Engineer: The target is the ligand-binding protein SH3 from Enterobacterales, possibly just one domain of it: MAWCKAVLSPASVTHDYTSAYPDPIAVSKGERVLISHCDLQWRGWVWVTLASGKSGWAPQQLFSALSSHEGLCREDYCAHELTVRTGETLTILNALNGWYYAQKADGERGWLPQECATLL

The starting binder is a nanobody, numbered sequentially along its chain: QVQLQESGGGLVQPGGSLRLSCAASGDVSSIYFIGWYRQSPGKQRELVATIFSDGSTFHVYSVKGRFTISRENAKNAWYLQMNSLKPEDTGVYYCHAFTRDGVESWGQGTQVTVSS

Predicted complex (target, then binder):
């Protein structure tokens, strides 16, 4: 992902994390989205809504501004979050805005808070 | 705090029109945007349209050209004009307010039923 920091490191989960979103948003490169507000807890995450009406959190770096409330998606993105347990080993692929994008041993990829894992 | 009250729902035939109203009270000057959402039976609540304090609007694809969100500044009221209604538009419609301080408020909802 050209818009976020590459890490490429193994990590150990230090705190359980459970995904909060059973139907994660996916945004395609070139898609226009409504950008309504920022996350109050996680700096750099914006609430976006697709033309379909589906909404979710996405990194603000993913978008070029088209107007004060509209962005153009720069690369494919999926908001899927991992559910992980303390002691699991992950491969960290990227880090952005307080979150890791990581891969589990079974190949599943997704986001988790950086505070839930320690790089090895 | 902002309090919201919806009105204007009802039973209408396919092809008909309804106008939903959302009246706000309390700290109305803090509102950054108002949204209309709908919830169909057995489905999750979904955004229909949004209007920001600067007058910018957004409508989802399924209602674009048929529904129009608007506001009347003098009355602290927002509207959803719904034209060319379809059975798929059936659901409970909620008014939602988001304040500049990040506080959200929801109305109790108004039922819209499109049926022959």
């Amino acid at each position: 992902m050209a818009w976020c920091k590459a890490v490429l490191s193994p990590a150990s989960v230090t705190h359980d994390y459970t995904s909060a979103y059973p139907d994660p948003i996916a945004v395609s490169k070139g898609e226009r989205v409504l950008i309504s507000h920022c996350d109050l807890q996680w700096r750099g995450w914006v609430w976006v809504t697709l033309a379909s009406g589906k909404s979710g959190w996405a990194p603000q770096q993913l978008f070029s501004a088209l107007s004060s409330h509209e962005g153009l998606c720069r690369e494919d993105y999926c908001a899927h979050e991992l559910t992980v347990r303390t002691g699991e080993t992950l491969t960290i692929l990227n880090a952005l805005n307080g979150w890791y994008y990581a891969q589990k041993a079974d190949g599943e990829r997704g986001w988790l808070p950086q505070e839930c894992a320690t790089l090895l | 705090q902002v309090q919201l009250q919806e009105s204007g729902g009802g039973l209408v035939q396919p092809g008909g029109s309804l106008r939903l109203s959302c009246a706000a009270s309390g700290d109305v000057s803090s509102i950054y945007f108002i949204g209309w959402y709908r919830q169909s039976p057995g489905k999750q609540r979904e955004l229909v349209a949004t209007i920001f304090s600067d007058g910018s609007t957004f409508h989802v694809y399924s209602v674009k050209g048929r529904f129009t969100i608007s506001r009347e500044n003098a009355k602290n009221a927002w509207y959803l004009q719904m034209n060319s209604l379809k059975p798929e538009d059936t659901g409970v419609y909620y008014c939602h307010a988001f304040t500049r301080d990040g506080v959200e408020s929801w109305g109790q909802g108004t039922q819209v039923t499109v049926s022959s």

How does it sit?

Analyst: On several target strands and their neighboring loops. In the binder's CDR1, Tyr32 lies against target His69 and Phe33 against Ser36. In CDR2, Phe52 covers Leu34, Ser36 and His69, Asp54 hydrogen-bonds to His69, and Phe58 meets Leu34. CDR3's Phe98 rests on His37. From the framework, Leu47 touches Thr49, Val60 touches Gly53, and Tyr61 makes a backbone-to-backbone hydrogen bond with Ala51.

None of these binders has been made or tested, so all structures and binding effects are predictions. Each design is compared with the template, the best so far.

Engineer: What happens with tyrosine in place of the binder's Phe98, which rests on target His37?

Analyst: Predicted affinity rises, and this becomes the template. Tyr98 keeps the His37 contact. Its hydroxyl may suit a partly exposed spot, but no new interaction explains the gain.

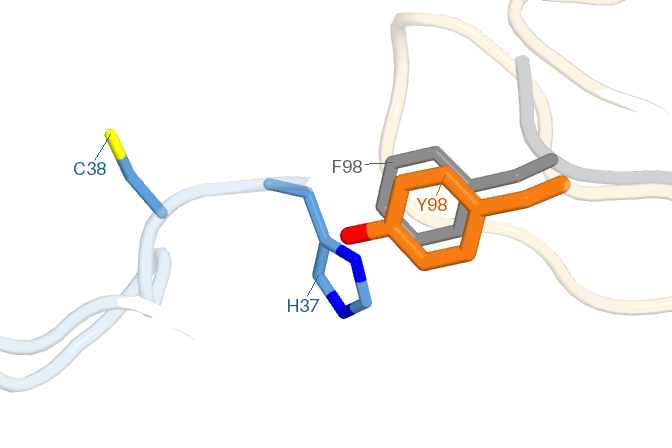
Tyrosine in place of Phe98 near His37 and Cys38, with the old side chain gray, the new one orange and target residues blue. The close-ups each come from a single predicted structure, whose polar contacts are dashed; some don't hold up in repeat predictions, and the text doesn't count them.

Engineer: And tryptophan in place of Asp101, a CDR3 residue that only grazes target Leu40?

Analyst: That ranks far worse, with no reliable binding pose. So slight a contact doesn't explain the loss, though the bulky ring might disturb the loop.

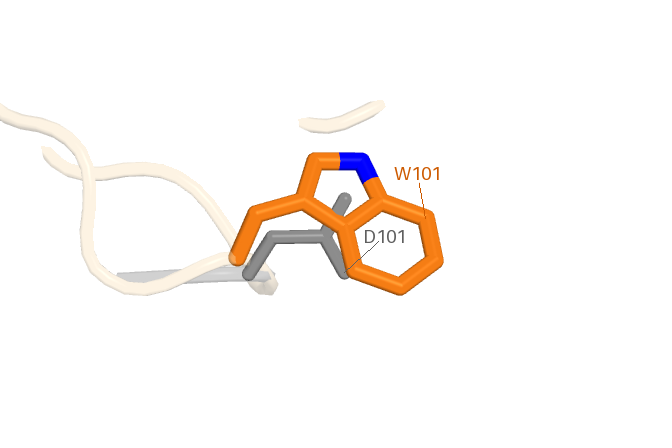
Tryptophan in place of Asp101, laid onto the earlier pose, with no target residue close enough to draw.

Engineer: In CDR2, Thr50 hardly reaches target Leu34, and Ser56 hardly reaches His69. How about valine in place of Thr50 with tyrosine in place of Ser56?

Analyst: The pair is computed to be favorable, and both carry forward. Val50 still only brushes Leu34, while Tyr56 lies against His69 and Glu70 and hydrogen-bonds to Glu70. Binder Tyr32 loses its packing on His69. The new tyrosine contacts are a plausible cause, but this design can't separate the two mutations.

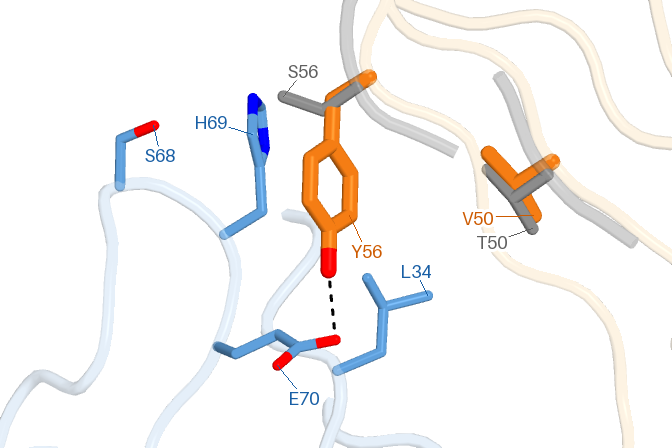
Valine in place of Thr50 and tyrosine in place of Ser56, with target Leu34, Ser68, His69 and Glu70.

Engineer: What about leucine in place of Tyr98, over target His37?

Analyst: Predicted binding is much weaker, so Tyr98 stays. Leucine still packs against His37, which leaves the drop unexplained by contacts. A flat ring may fit the histidine better in this template.

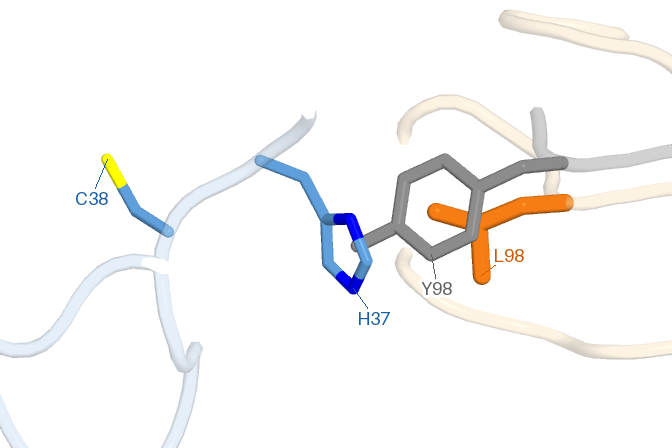
Leucine in place of Tyr98, beside target His37 and Cys38.

Engineer: Suppose we put methionine in place of Val50, which just brushes target Leu34.

Analyst: It ranks better and becomes the template. Met50 packs against Leu34, although binder Leu47 loses its contact with Thr49. The longer, flexible side chain probably reaches a nonpolar surface that threonine and valine fall short of.

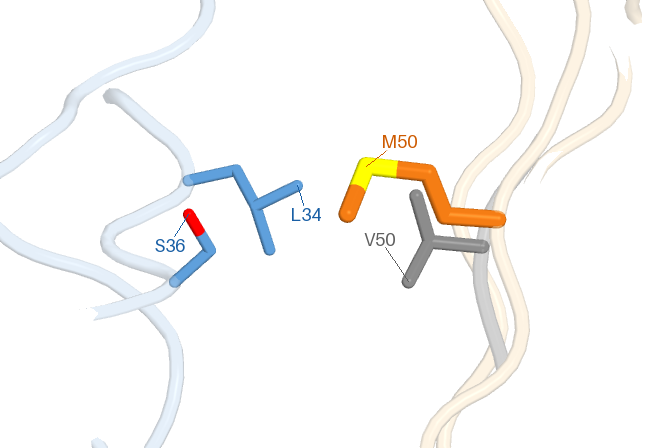
Methionine in place of Val50, with target Leu34 and Ser36.

Engineer: In this template, Tyr56 touches target Leu34 as well as His69 and Glu70, and keeps its hydrogen bond. What does asparagine in place of Tyr56 do?

Analyst: Predicted affinity falls. Asn56 touches only His69. Binder Leu47 regains Thr49 and Met50 picks up Ser36, but those apparently don't make up for the lost ring and the Glu70 bond.

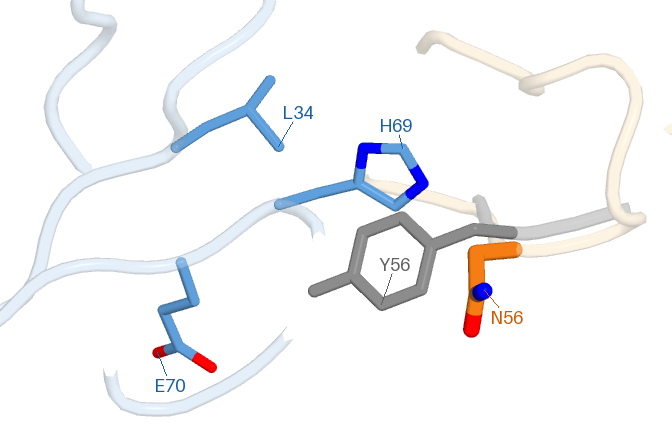
Asparagine in place of Tyr56, near target Leu34, His69 and Glu70.

Engineer: Phe52 spans target Leu34, Ser36 and His69. How does arginine in place of Phe52 fare?

Analyst: It is computed to be strongly unfavorable, and no dependable pose emerges. The site probably needs a nonpolar ring, since a charged group against leucine gives up water for little return.

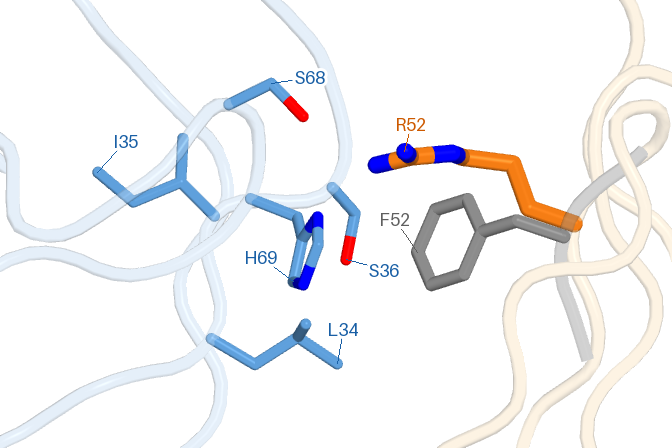
Arginine in place of Phe52, with target Leu34, Ile35, Ser36, Ser68 and His69.

Engineer: Tyr32 now only skims target Ser36 and His69, while Tyr98 rests on His37. What about leucine in place of each?

Analyst: Predicted binding is about the same, and the template stays. Leu32 skims Ser36 and His37, Leu98 packs on His37, and binder Tyr61 gains a contact with Ser52. Leu98 was costly earlier, so its effect seems to depend on context. Leu32 or the intervening Met50 could account for the difference.

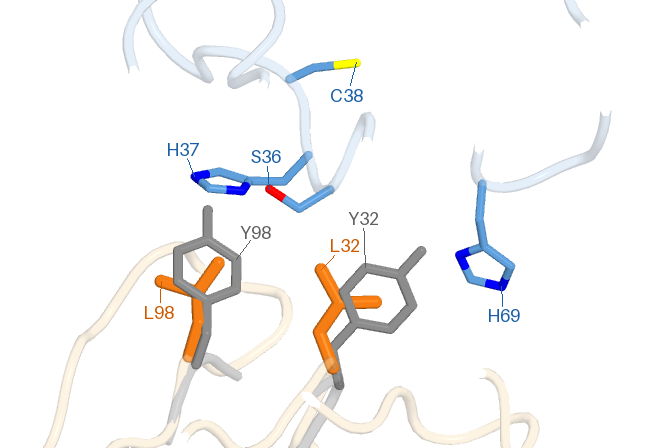
Leucine in place of both Tyr32 and Tyr98, with target Ser36, His37, Cys38 and His69.

Engineer: And arginine in place of Tyr56, the ring against target Leu34, His69 and Glu70?

Analyst: Predicted affinity falls sharply, and the binder can't be placed with confidence. Arginine could in principle pair with Glu70, but an opposite charge seems to be no substitute for the ring's fit.

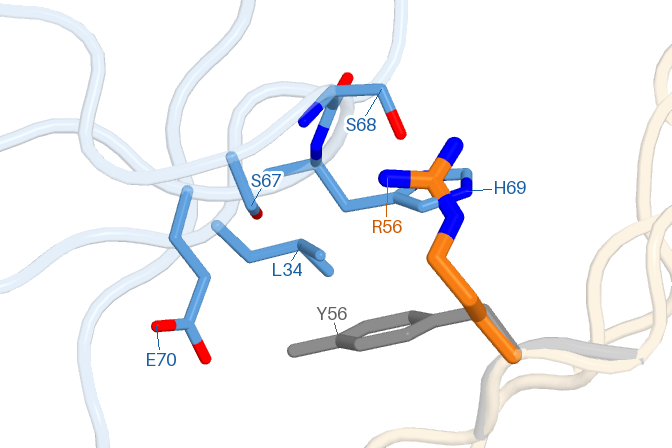
Arginine in place of Tyr56, laid onto the earlier pose, with target Leu34, Ser67, Ser68, His69 and Glu70.

Engineer: What about serine in place of Tyr56, restoring the starting residue at that same patch?

Analyst: That design ranks worse. Ser56 scarcely reaches His69, the Glu70 bond is gone, and binder Tyr32 settles against His69 again. Because only position 56 changes, this shows that tyrosine contributes to predicted binding in its own right, at least alongside Met50.

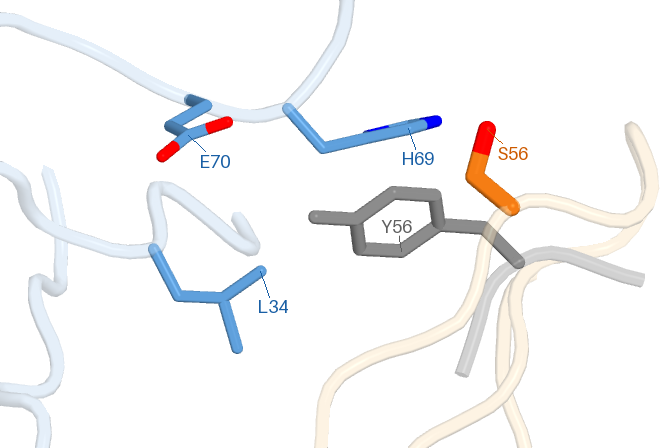
Serine in place of Tyr56, beside target Leu34, His69 and Glu70.

Engineer: How does leucine in place of Tyr56 do against those three target residues?

Analyst: Predicted binding is far weaker, with no trustworthy pose. Leucine has neither a flat face for His69 nor a hydrogen-bond donor for Glu70, so hydrophobic bulk alone appears insufficient.

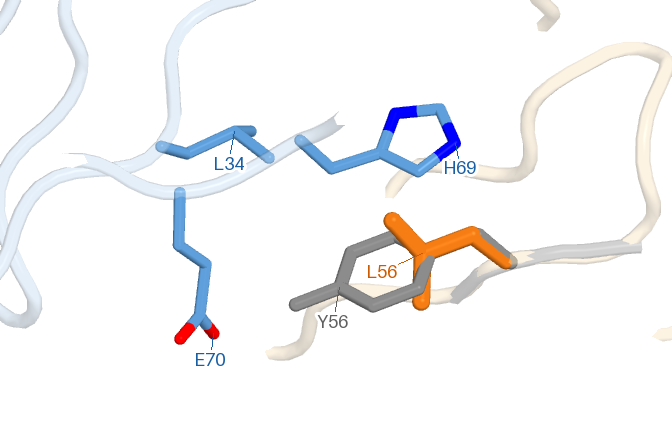
Leucine in place of Tyr56, laid onto the earlier pose, with target Leu34, His69 and Glu70.

Engineer: In CDR3, Gly102 makes only glancing contact with target Leu40. What comes of tyrosine in place of Gly102?

Analyst: Predicted affinity is essentially unchanged, so glycine stays. Tyr102 does pack on Leu40, and binder Tyr61 gains Ser52. The added contact may be too peripheral to matter, or may be offset by losing glycine's backbone freedom.

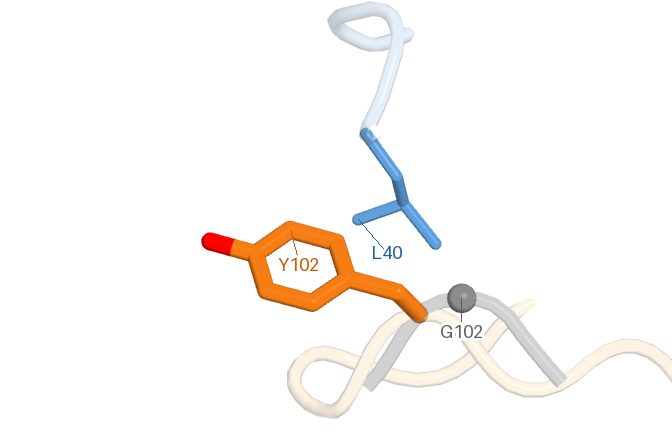
Tyrosine in place of Gly102, next to target Leu40.

Engineer: The template's Phe33 lies against target Ser36 and His37. What about lysine in place of Phe33?

Analyst: The mutation is computed to be unfavorable. Lys33 touches Ser36 and hydrogen-bonds to it, and binder Tyr32 bonds to that serine's backbone, but position 33 no longer packs on His37. The new bonds, which compete with water, are probably worth less than the ring's packing.

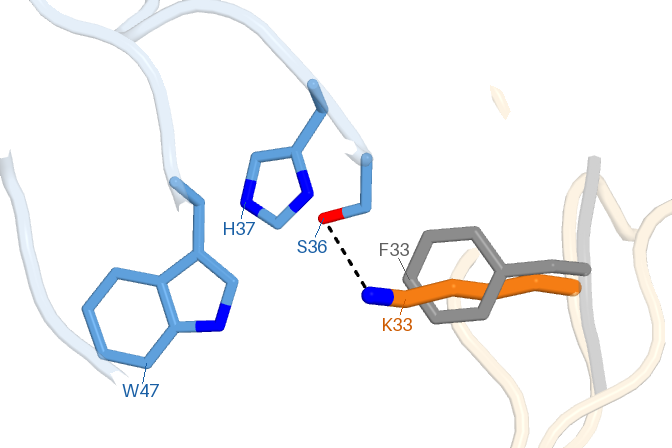
Lysine in place of Phe33, with target Ser36, His37 and Trp47.

Engineer: Tyr32 skims target Ser36 and His69, and Phe58 now covers Leu34 and Thr49. What if we combine serine in place of Tyr32 with asparagine in place of Phe58?

Analyst: Together they rank far worse and give no convincing pose. Losing Phe58's cover over Leu34 is a plausible cause, but neither mutation appears alone, so the blame can't be assigned.

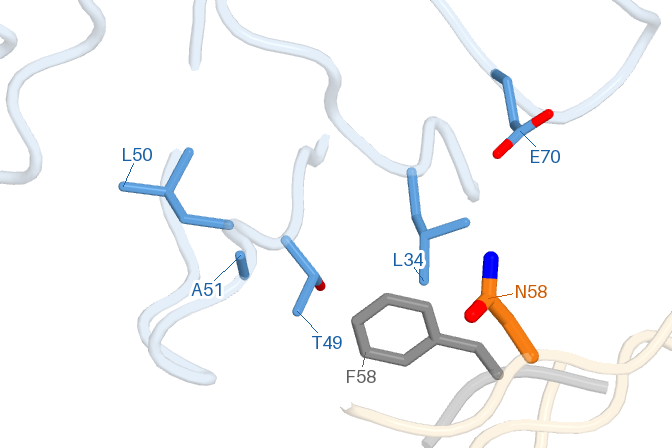
Asparagine in place of Phe58, with target Leu34, Thr49, Leu50, Ala51 and Glu70.

Engineer: And leucine in place of Tyr32, with its light contacts, plus proline in place of Phe33, which packs on target Ser36 and His37?

Analyst: Predicted affinity drops steeply, and the pose is uncertain. Proline removes the ring and constrains the backbone. Leu32 was tolerated alongside Leu98, which casts suspicion on proline without isolating it.

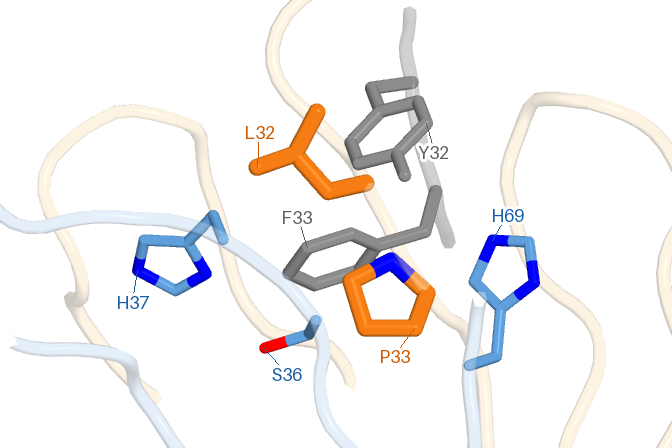
Leucine in place of Tyr32 and proline in place of Phe33, with target Ser36, His37 and His69.

Engineer: What about glutamine in place of Phe52, over target Leu34, Ser36 and His69?

Analyst: It is computed to be highly unfavorable, with no reliable placement. Glutamine is neutral, so arginine's charge is unlikely to be the whole problem here. Both replace a rigid nonpolar ring with a flexible polar chain.

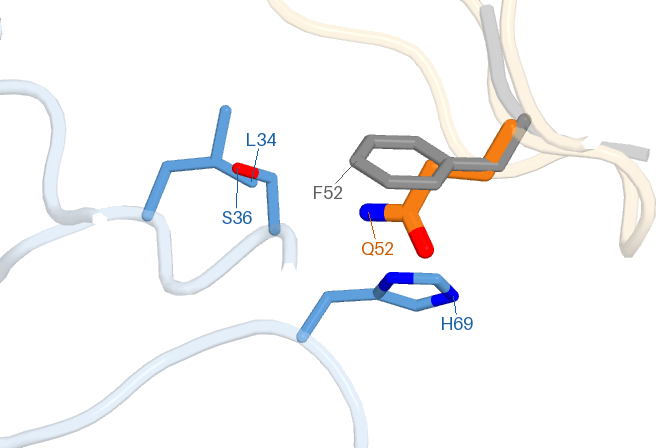
Glutamine in place of Phe52, laid onto the earlier pose, with target Leu34, Ser36 and His69.

Engineer: And valine in place of Tyr56, where the ring meets target Leu34, His69 and Glu70?

Analyst: Predicted binding is much weaker, again without a credible pose. Valine is presumably too short to span the patch, and its side chain can't hydrogen-bond. The contacts don't explain why valine, leucine and arginine cost more than serine or asparagine.

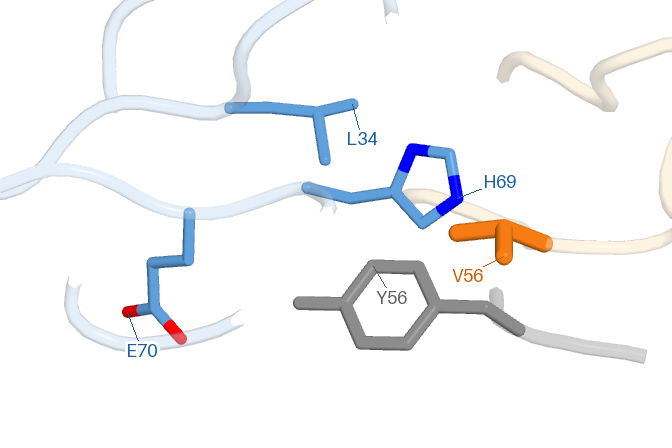
Valine in place of Tyr56, near target Leu34, His69 and Glu70.

Engineer: Which design is best overall?

Analyst: The template carrying Met50, Tyr56 and Tyr98: QVQLQESGGGLVQPGGSLRLSCAASGDVSSIYFIGWYRQSPGKQRELVAMIFSDGYTFHVYSVKGRFTISRENAKNAWYLQMNSLKPEDTGVYYCHAYTRDGVESWGQGTQVTVSS

It ranks far better than the starting design, though confidence in its predicted interface is only moderate.

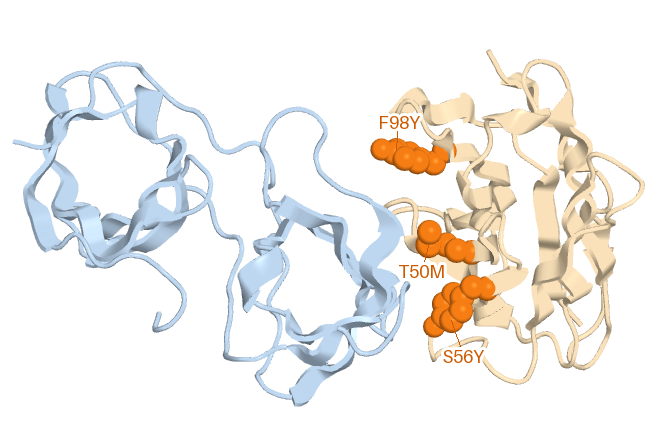
The final complex, with the target pale blue, the binder pale orange and side chains that differ from the start as orange spheres.

Engineer: So what does this target want from a binder?

Analyst: The predictions favor aromatic and nonpolar cover over target Leu34, Ser36 and His69, supplied mainly by CDR2. That means phenylalanine at binder position 52, methionine's reach at 50, and tyrosine at 56, where the ring packs and the hydroxyl can bond to Glu70. Over target His37, they favor phenylalanine at 33 and tyrosine at 98, though the latter depends on context.

Binder Phe58 on Leu34 and Thr49, Asp54's bond to His69, Val60's packing and Tyr61's backbone bond to Ala51 complete the modelled interface, but their separate contributions are untested.

The predictions argue against polar or charged replacements for the rings at 33 and 52, and against small, aliphatic or positively charged ones at 56. Extra bulk near target Leu40 also looks unrewarding, with no computed gain at 102 and a large loss at 101.